Researcher: The target is translin from Archaeoglobus, and the binder is a 63-residue minibinder.

Target sequence: MRIEDCRVRLEELERAREELLKLSRELRILASKAIVAIHEDKFELADENIMKGAEIIARLREFQRFPEIFSITLEPMQEFAEAIFFEKAVKGDFDFSMDFEISHSAFITGLADAIGELRRFALSKMISNELEKAEEILGIMERIYSELLSFASFPDKLVPNLRQKLDVARAGIERTKSDLLTAKLYASLDRNR

Starting binder sequence: MTKKQERESAYMNKALAIIFAAGGNASPETRKKIVKVFNEFADSDIDDEVFDSFIEKVLEILQ

Co-folded model of the target and the binder:
Amino acid sequence: MRIEDCRVRLEELERAREELLKLSRELRILASKAIVAIHEDKFELADENIMKGAEIIARLREFQRFPEIFSITLEPMQEFAEAIFFEKAVKGDFDFSMDFEISHSAFITGLADAIGELRRFALSKMISNELEKAEEILGIMERIYSELLSFASFPDKLVPNLRQKLDVARAGIERTKSDLLTAKLYASLDRNR
Amino acid sequence: MTKKQERESAYMNKALAIIFAAGGNASPETRKKIVKVFNEFADSDIDDEVFDSFIEKVLEILQ
């Protein structure tokens, strides 16, 4: 290895990093738009954004030959996984799988983060007086939490912040249970006057 | 939880309590409007100003 070999590689890394940041921003925007669409019950729009995000994932895989910078993709992949798993959960699809490869930690932490979006979805259904749907979503939150609990034994370096995310998820589940009981109480009072 | 997260959680709990108590008579169309405003609130950086704005919007919808 010579000094000029270092210049050539670092210039290549610089160009690759700029493109990776651009793709990562696009993926984050698509994930965010999909999540918003799901909360608005606009599933065709959510699917459109997820499809575009899958194309970005395919392009991100080309950067695996740059291990020095590939960690830039972890949070965008996590956010995209969150969107996919959130949609699957609200549609009643409990096969939390995908047809493409992402970082294993991003898969798991994205699924954990989906519990937070499921809480928001359940709250919206309580506000809409769709209490049976809200209760169904609460059950899904509990199922995901249970499946992820055993992953908390992995070192934080391998699955960043999972323990904290599961603590947040458990607190969110507990609050959602309380919110559902409150919503049911007020619905009962309105009927009985 | 951080102090910011605790504050946002407290505002969220207050928002839901108000909606559940005040919205019981609301029509499906009115509830749909409240859901839209609620989702915007939930997606924001919740502070005193954002919470007050949210409450004003809900009260306007409910009148």

Where does the binder sit?

Modeller: On a mostly helical surface, where the target's Leu123, Met126, Ile127 and Tyr186 offer hydrophobic contact, with charged residues such as Arg120 nearby. The binder meets it with its first two helices. All structures and binding outcomes here are computed predictions, not measurements. Each design is compared with the baseline, the best design up to that point.

Researcher: What does changing the binder's glycine 24 to tryptophan do?

Modeller: It is strongly disfavored by the calculation. Gly24 lies in a loop, just grazing the target's Asp190, and with tryptophan no reliable complex is predicted. The loop may need glycine's flexibility or lack room for a large ring.

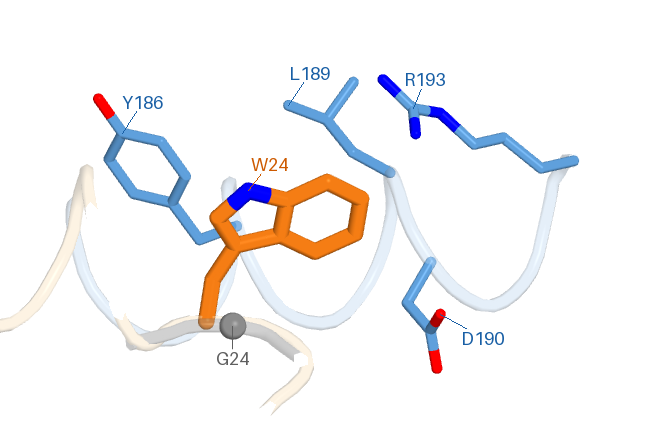
Glycine 24 to tryptophan, with the old side chain gray, the new one orange, and target residues Tyr186, Leu189, Asp190 and Arg193 blue. These views use one predicted model apiece and draw its polar contacts as dashes; the description keeps to bonds found in a majority of the models.

Researcher: And alanine 21 to asparagine, together with phenylalanine 38 to serine?

Modeller: The pair underperforms badly in silico. Ala21 in helix 1 rests against the target's Tyr186, and Phe38 in helix 2 covers its Leu123 and Ile127. With both made polar, the binder has no dependable placement. Lost hydrophobic contact is a plausible cause, but neither substitution can be blamed alone.

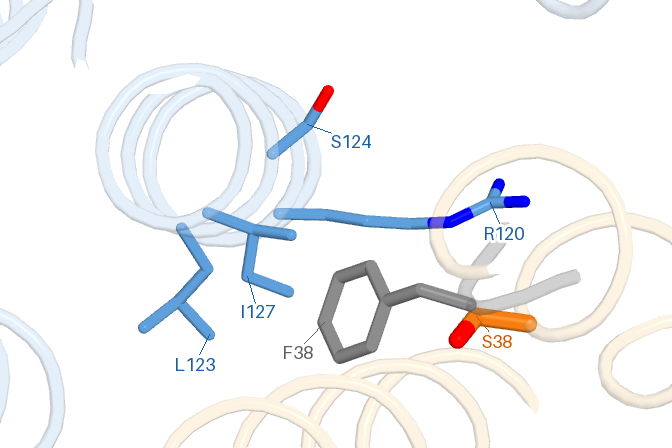
Phenylalanine 38 to serine, beside target residues Arg120, Leu123, Ser124 and Ile127.

Researcher: What about phenylalanine 20 to valine?

Modeller: The calculation disfavors it heavily. From helix 1, Phe20 spans the target's Met126, Thr182, Ala183 and Tyr186, whereas valine leaves the binding mode uncertain. A short, beta-branched side chain may reach that surface poorly and suit the helix less well.

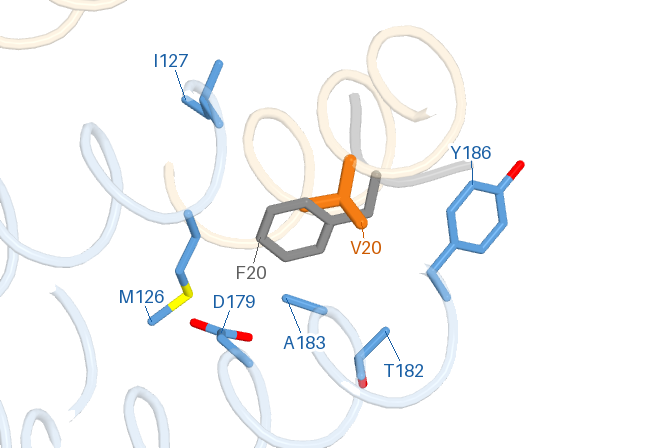
Phenylalanine 20 to valine, with target residues including Met126, Thr182, Ala183 and Tyr186.

Researcher: How does valine 35 to glutamine fare?

Modeller: It underperforms by a wide margin in silico. Val35 in helix 2 lies against the target's Ser124 and Ile127, and glutamine yields no trustworthy complex. Its polar amide is probably a poor partner for the hydrocarbon side chain of Ile127.

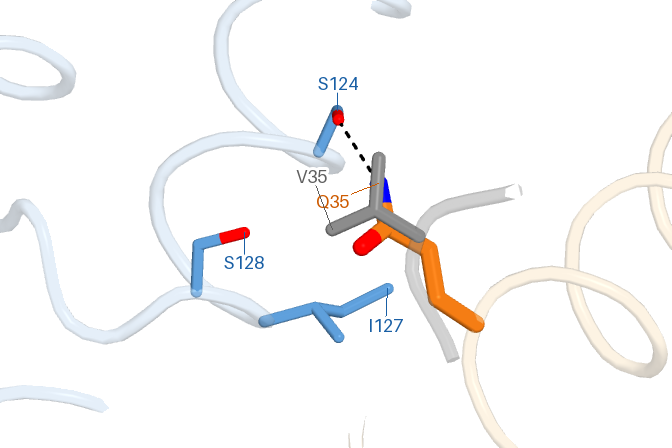
Valine 35 to glutamine, near target residues Ser124, Ile127 and Ser128.

Researcher: And arginine 31 to leucine?

Modeller: This is sharply disfavored, so the starting design remains the baseline. Arg31 in helix 2 donates a hydrogen bond to the backbone of the target's Ile127 and leans on its Ser128 and Asn129, where a helix ends. Leucine's side chain cannot make that bond, which may be why the binder can no longer be placed reliably.

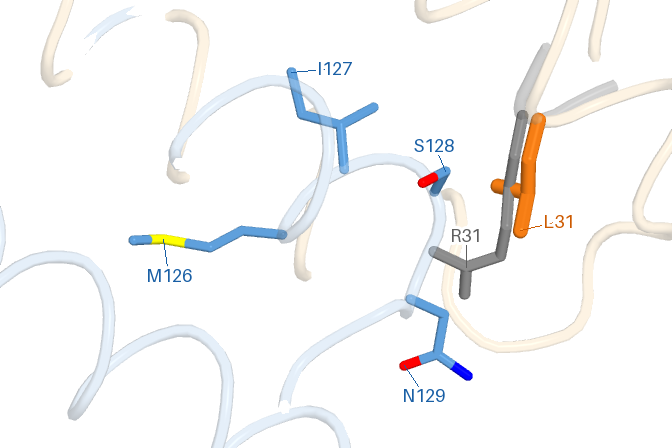
Arginine 31 to leucine, with target residues Met126, Ile127, Ser128 and Asn129.

Researcher: What happens with asparagine 13 to serine?

Modeller: It far outperforms the starting design in silico and becomes the baseline. Asn13 in helix 1 only brushes the target's Arg119 and Arg175, while Ser13 hydrogen-bonds to its Arg119 and Asp179. A compact hydroxyl that both donates and accepts seems well suited to these opposite charges. The binder's Ser9 also gains backbone and side-chain bonds to Arg119, and its Met1 meets the target's Val168, although its Asn39 loses a bond to the target's Ser124.

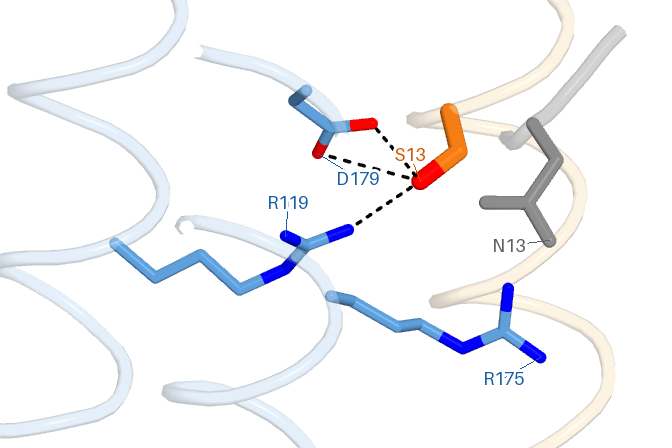
Asparagine 13 to serine, among target residues Arg119, Arg175 and Asp179.

Researcher: What about phenylalanine 38 to tyrosine?

Modeller: The calculation disfavors it, and phenylalanine stays. In this baseline Phe38 contacts the target's Leu123, Ser124 and Ile127. Tyrosine adds a hydrogen bond to the backbone of the target's Arg120 but gives up Leu123. The binder's Val35 also loses Ser124, and its Asn39 loses a bond it has been making to Arg120. Accommodating the hydroxyl apparently costs more than it returns.

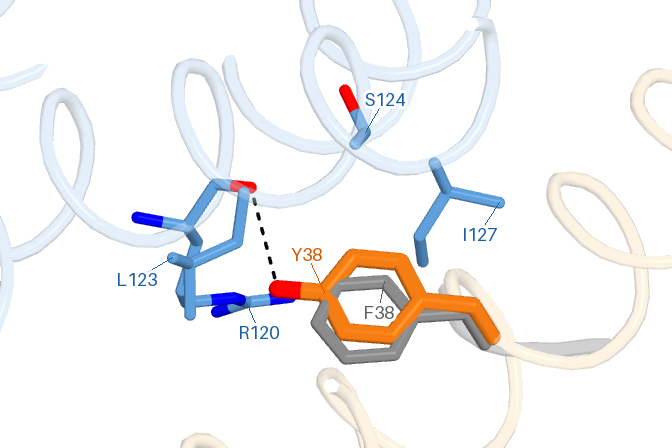
Phenylalanine 38 to tyrosine, beside target residues Arg120, Leu123, Ser124 and Ile127.

Researcher: And alanine 21 to valine?

Modeller: It comes out about level in silico, so the baseline stands. Either side chain touches the target's Tyr186, and the extra bulk finds no new partner.

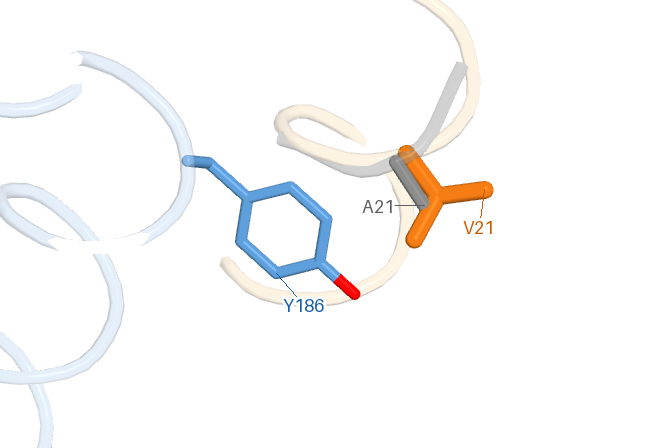
Alanine 21 to valine, next to the target's Tyr186.

Researcher: How about asparagine 25 to glutamine?

Modeller: The calculation is essentially indifferent, and asparagine is kept. This loop residue skims the target's Asp190 and Arg193, and glutamine skims only Asp190. Neither amide appears to contribute much.

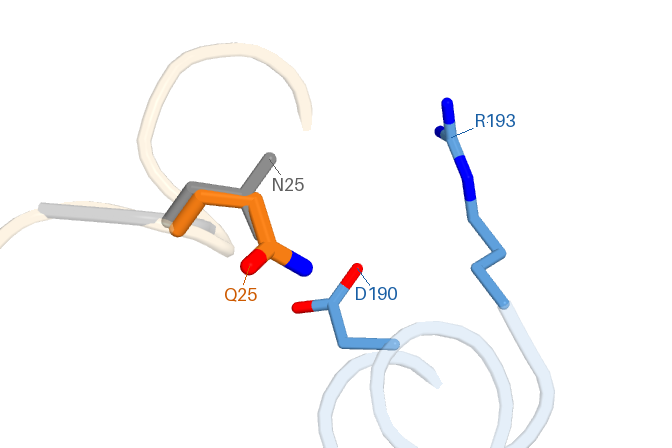
Asparagine 25 to glutamine, near target residues Asp190 and Arg193.

Researcher: What does phenylalanine 20 to asparagine do?

Modeller: It roughly ties the baseline in silico and is not adopted. Asparagine keeps the target's Tyr186 but loses its Met126, Thr182 and Ala183, while the binder's Leu16 parts from the target's Leu123 and Ile127. The contacts do not explain why this is tolerated. The valine design lacks Ser13, so the two replacements are not directly comparable.

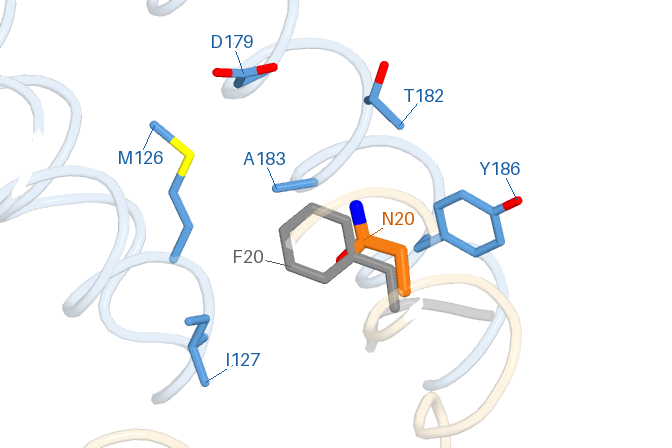
Phenylalanine 20 to asparagine, with target residues including Met126, Thr182, Ala183 and Tyr186.

Researcher: And serine 13 to aspartate, with valine 35 to leucine?

Modeller: Together they are strongly disfavored by the calculation, and both are dropped. Asp13 trades serine's hydrogen bonds for a salt bridge to the target's Arg175, and sits near the target's Asp179, which is also negative. The binder's Ser9 loses its bonds to Arg119 and Met1 loses Val168, though its Gly24 backbone gains a bond to the target's Asp190. Leu35 retains valine's partners, Ser124 and Ile127. Repulsion at position 13 is a reasonable suspicion, but this design does not isolate it.

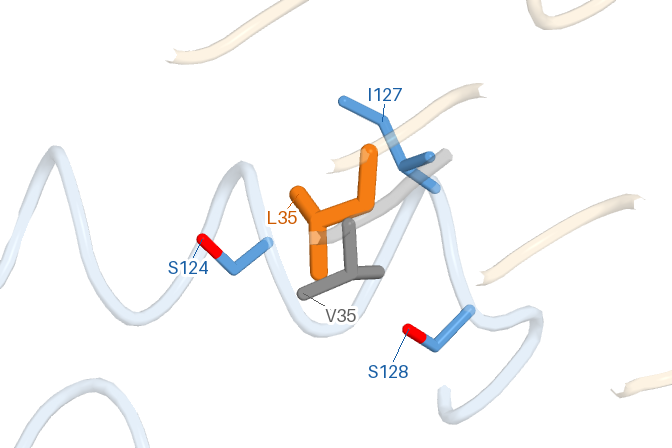
Valine 35 to leucine, near target residues Ser124, Ile127 and Ser128.

Researcher: How does phenylalanine 20 to leucine fare?

Modeller: Leucine is favored by the calculation and joins the baseline. It holds the target's Thr182, Ala183 and Tyr186 while releasing Met126. The binder's Met12 gains contact with the target's Arg120, and its Leu16 again loses Leu123 and Ile127. Leucine suits a helix better than valine or asparagine and may fit more easily than a ring, though the contacts alone do not settle the reason.

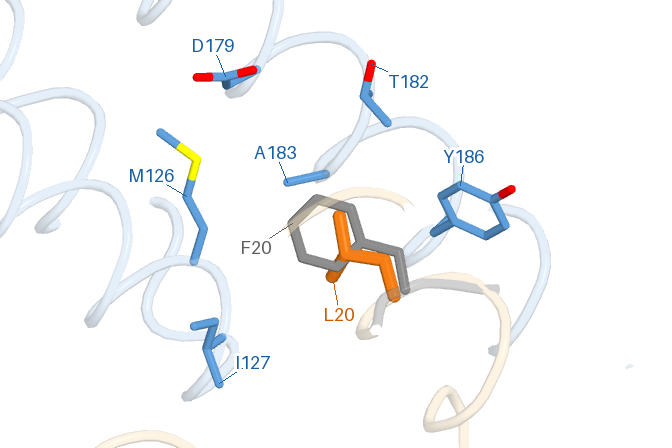
Phenylalanine 20 to leucine, with target residues including Met126, Thr182, Ala183 and Tyr186.

Researcher: What about glutamine 5 to glutamate?

Modeller: The prediction hardly moves, so glutamine remains. Both residues make only glancing contact from helix 1 with the target's Gln164 and Val168, neither of which offers a positive charge.

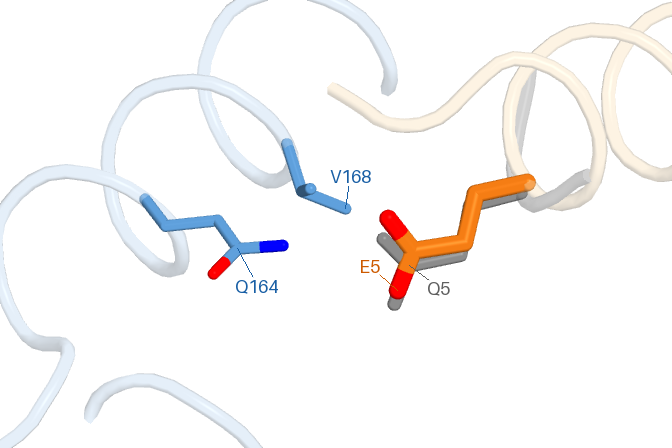
Glutamine 5 to glutamate, near target residues Gln164 and Val168.

Researcher: And serine 9 to leucine, with alanine 17 to histidine?

Modeller: This design outperforms the baseline in silico, and both helix 1 substitutions are carried forward. Leu9 gives up serine's side-chain bond to the target's Arg119 but keeps the backbone one, and lies against that arginine and the target's Ala171. Ala17 has no consistent partner, whereas His17 hydrogen-bonds to the target's Asp179 and touches its Thr182. The gain could come from the added nonpolar contact, the new bond, or both.

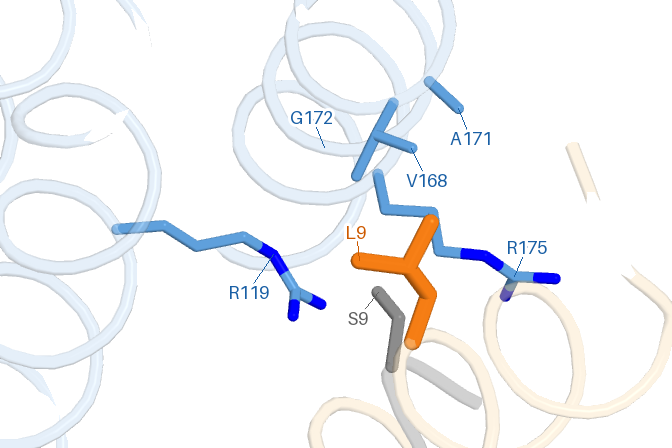
Serine 9 to leucine, with target residues Arg119, Val168, Ala171, Gly172 and Arg175.

Researcher: What happens with serine 13 to phenylalanine?

Modeller: It underperforms severely in silico, and serine is retained. The ring rests on the target's Arg175 but cannot replace the hydrogen bonds to its Arg119 and Asp179. The binder's Leu9 loses its backbone bond and its contact with Ala171, and its Met12 loses Arg120, although its Arg31 picks up the target's Asn129. Bulk here seems to disturb the seating of helix 1.

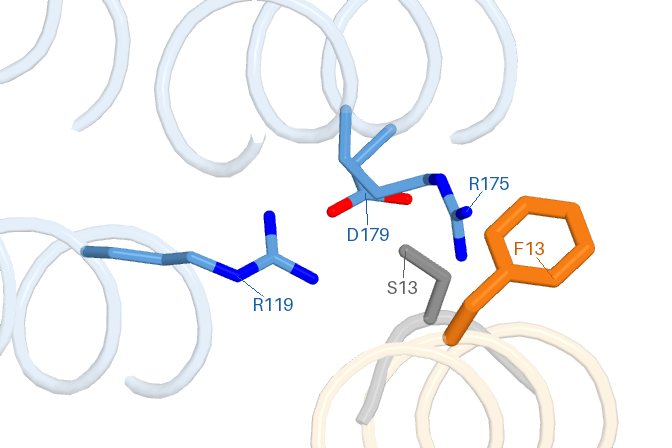
Serine 13 to phenylalanine, among target residues Arg119, Arg175 and Asp179.

Researcher: How about alanine 21 to leucine, with aspartate 43 to serine?

Modeller: The calculation shows no real preference, so neither is kept. Leu21 touches the target's Tyr186 as alanine does. In helix 2, Ser43 only grazes the target's Arg120, where Asp43 forms a salt bridge. The binder's Asn39 loses that arginine too, while its Leu9 gains the target's Gly172. Either the bridge matters little or the changes offset each other.

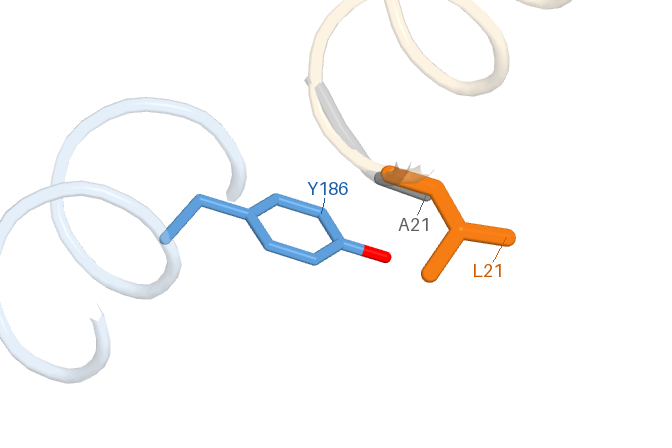
Alanine 21 to leucine, next to the target's Tyr186.

Researcher: And glutamate 6 to aspartate?

Modeller: It is about even in silico, leaving the baseline unchanged. Glu6 in helix 1 scarcely reaches the target's Arg175, while Asp6 forms a salt bridge with it, and the binder's Leu9 again meets Gly172. Water competes for charged groups, which may explain why the bridge brings no clear benefit.

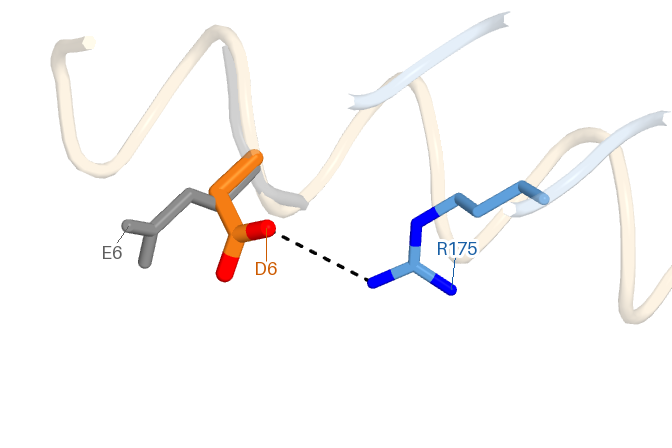
Glutamate 6 to aspartate, next to the target's Arg175.

Researcher: Which design is best overall?

Modeller: The one combining serine 9 to leucine, asparagine 13 to serine, alanine 17 to histidine and phenylalanine 20 to leucine. It far outperforms the starting design in silico, and its interface is predicted with confidence.

Final binder sequence: MTKKQERELAYMSKALHIILAAGGNASPETRKKIVKVFNEFADSDIDDEVFDSFIEKVLEILQ

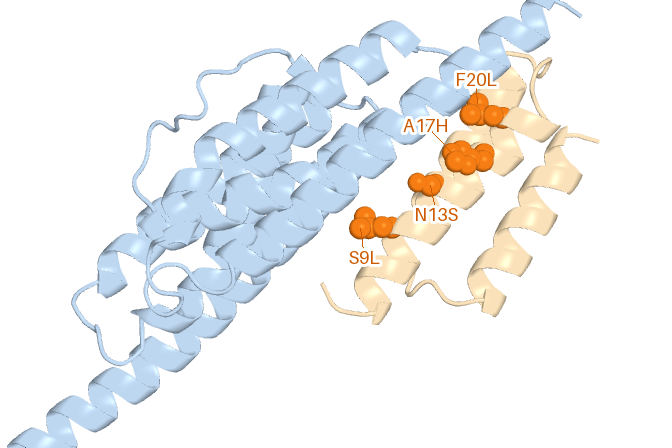
The whole final complex, with the target pale blue, the binder pale orange, and side chains that differ from the start as orange spheres.

Researcher: So what does this target want from a binder?

Modeller: On helix 1, the predictions favor a small hydrogen-bonding serine at position 13, linking the target's Arg119 and Asp179. They favor leucine at 20, against the target's Thr182, Ala183 and Tyr186, and the binder's Leu9 and His17 as a pair. On helix 2, they favor keeping Arg31 for its bond to the target's backbone, with nonpolar Val35 and Phe38 over the patch around the target's Ile127.

They disfavor phenylalanine or asparagine at binder position 13, and possibly a negative charge there. Tryptophan at 24, leucine at 31, glutamine at 35 and valine at 20 are all disfavored in the starting design, as is tyrosine at 38 once Ser13 is present. The substitutions at 5, 6, 21 and 25 change little, and an extra hydrogen bond or salt bridge does not by itself improve predicted binding.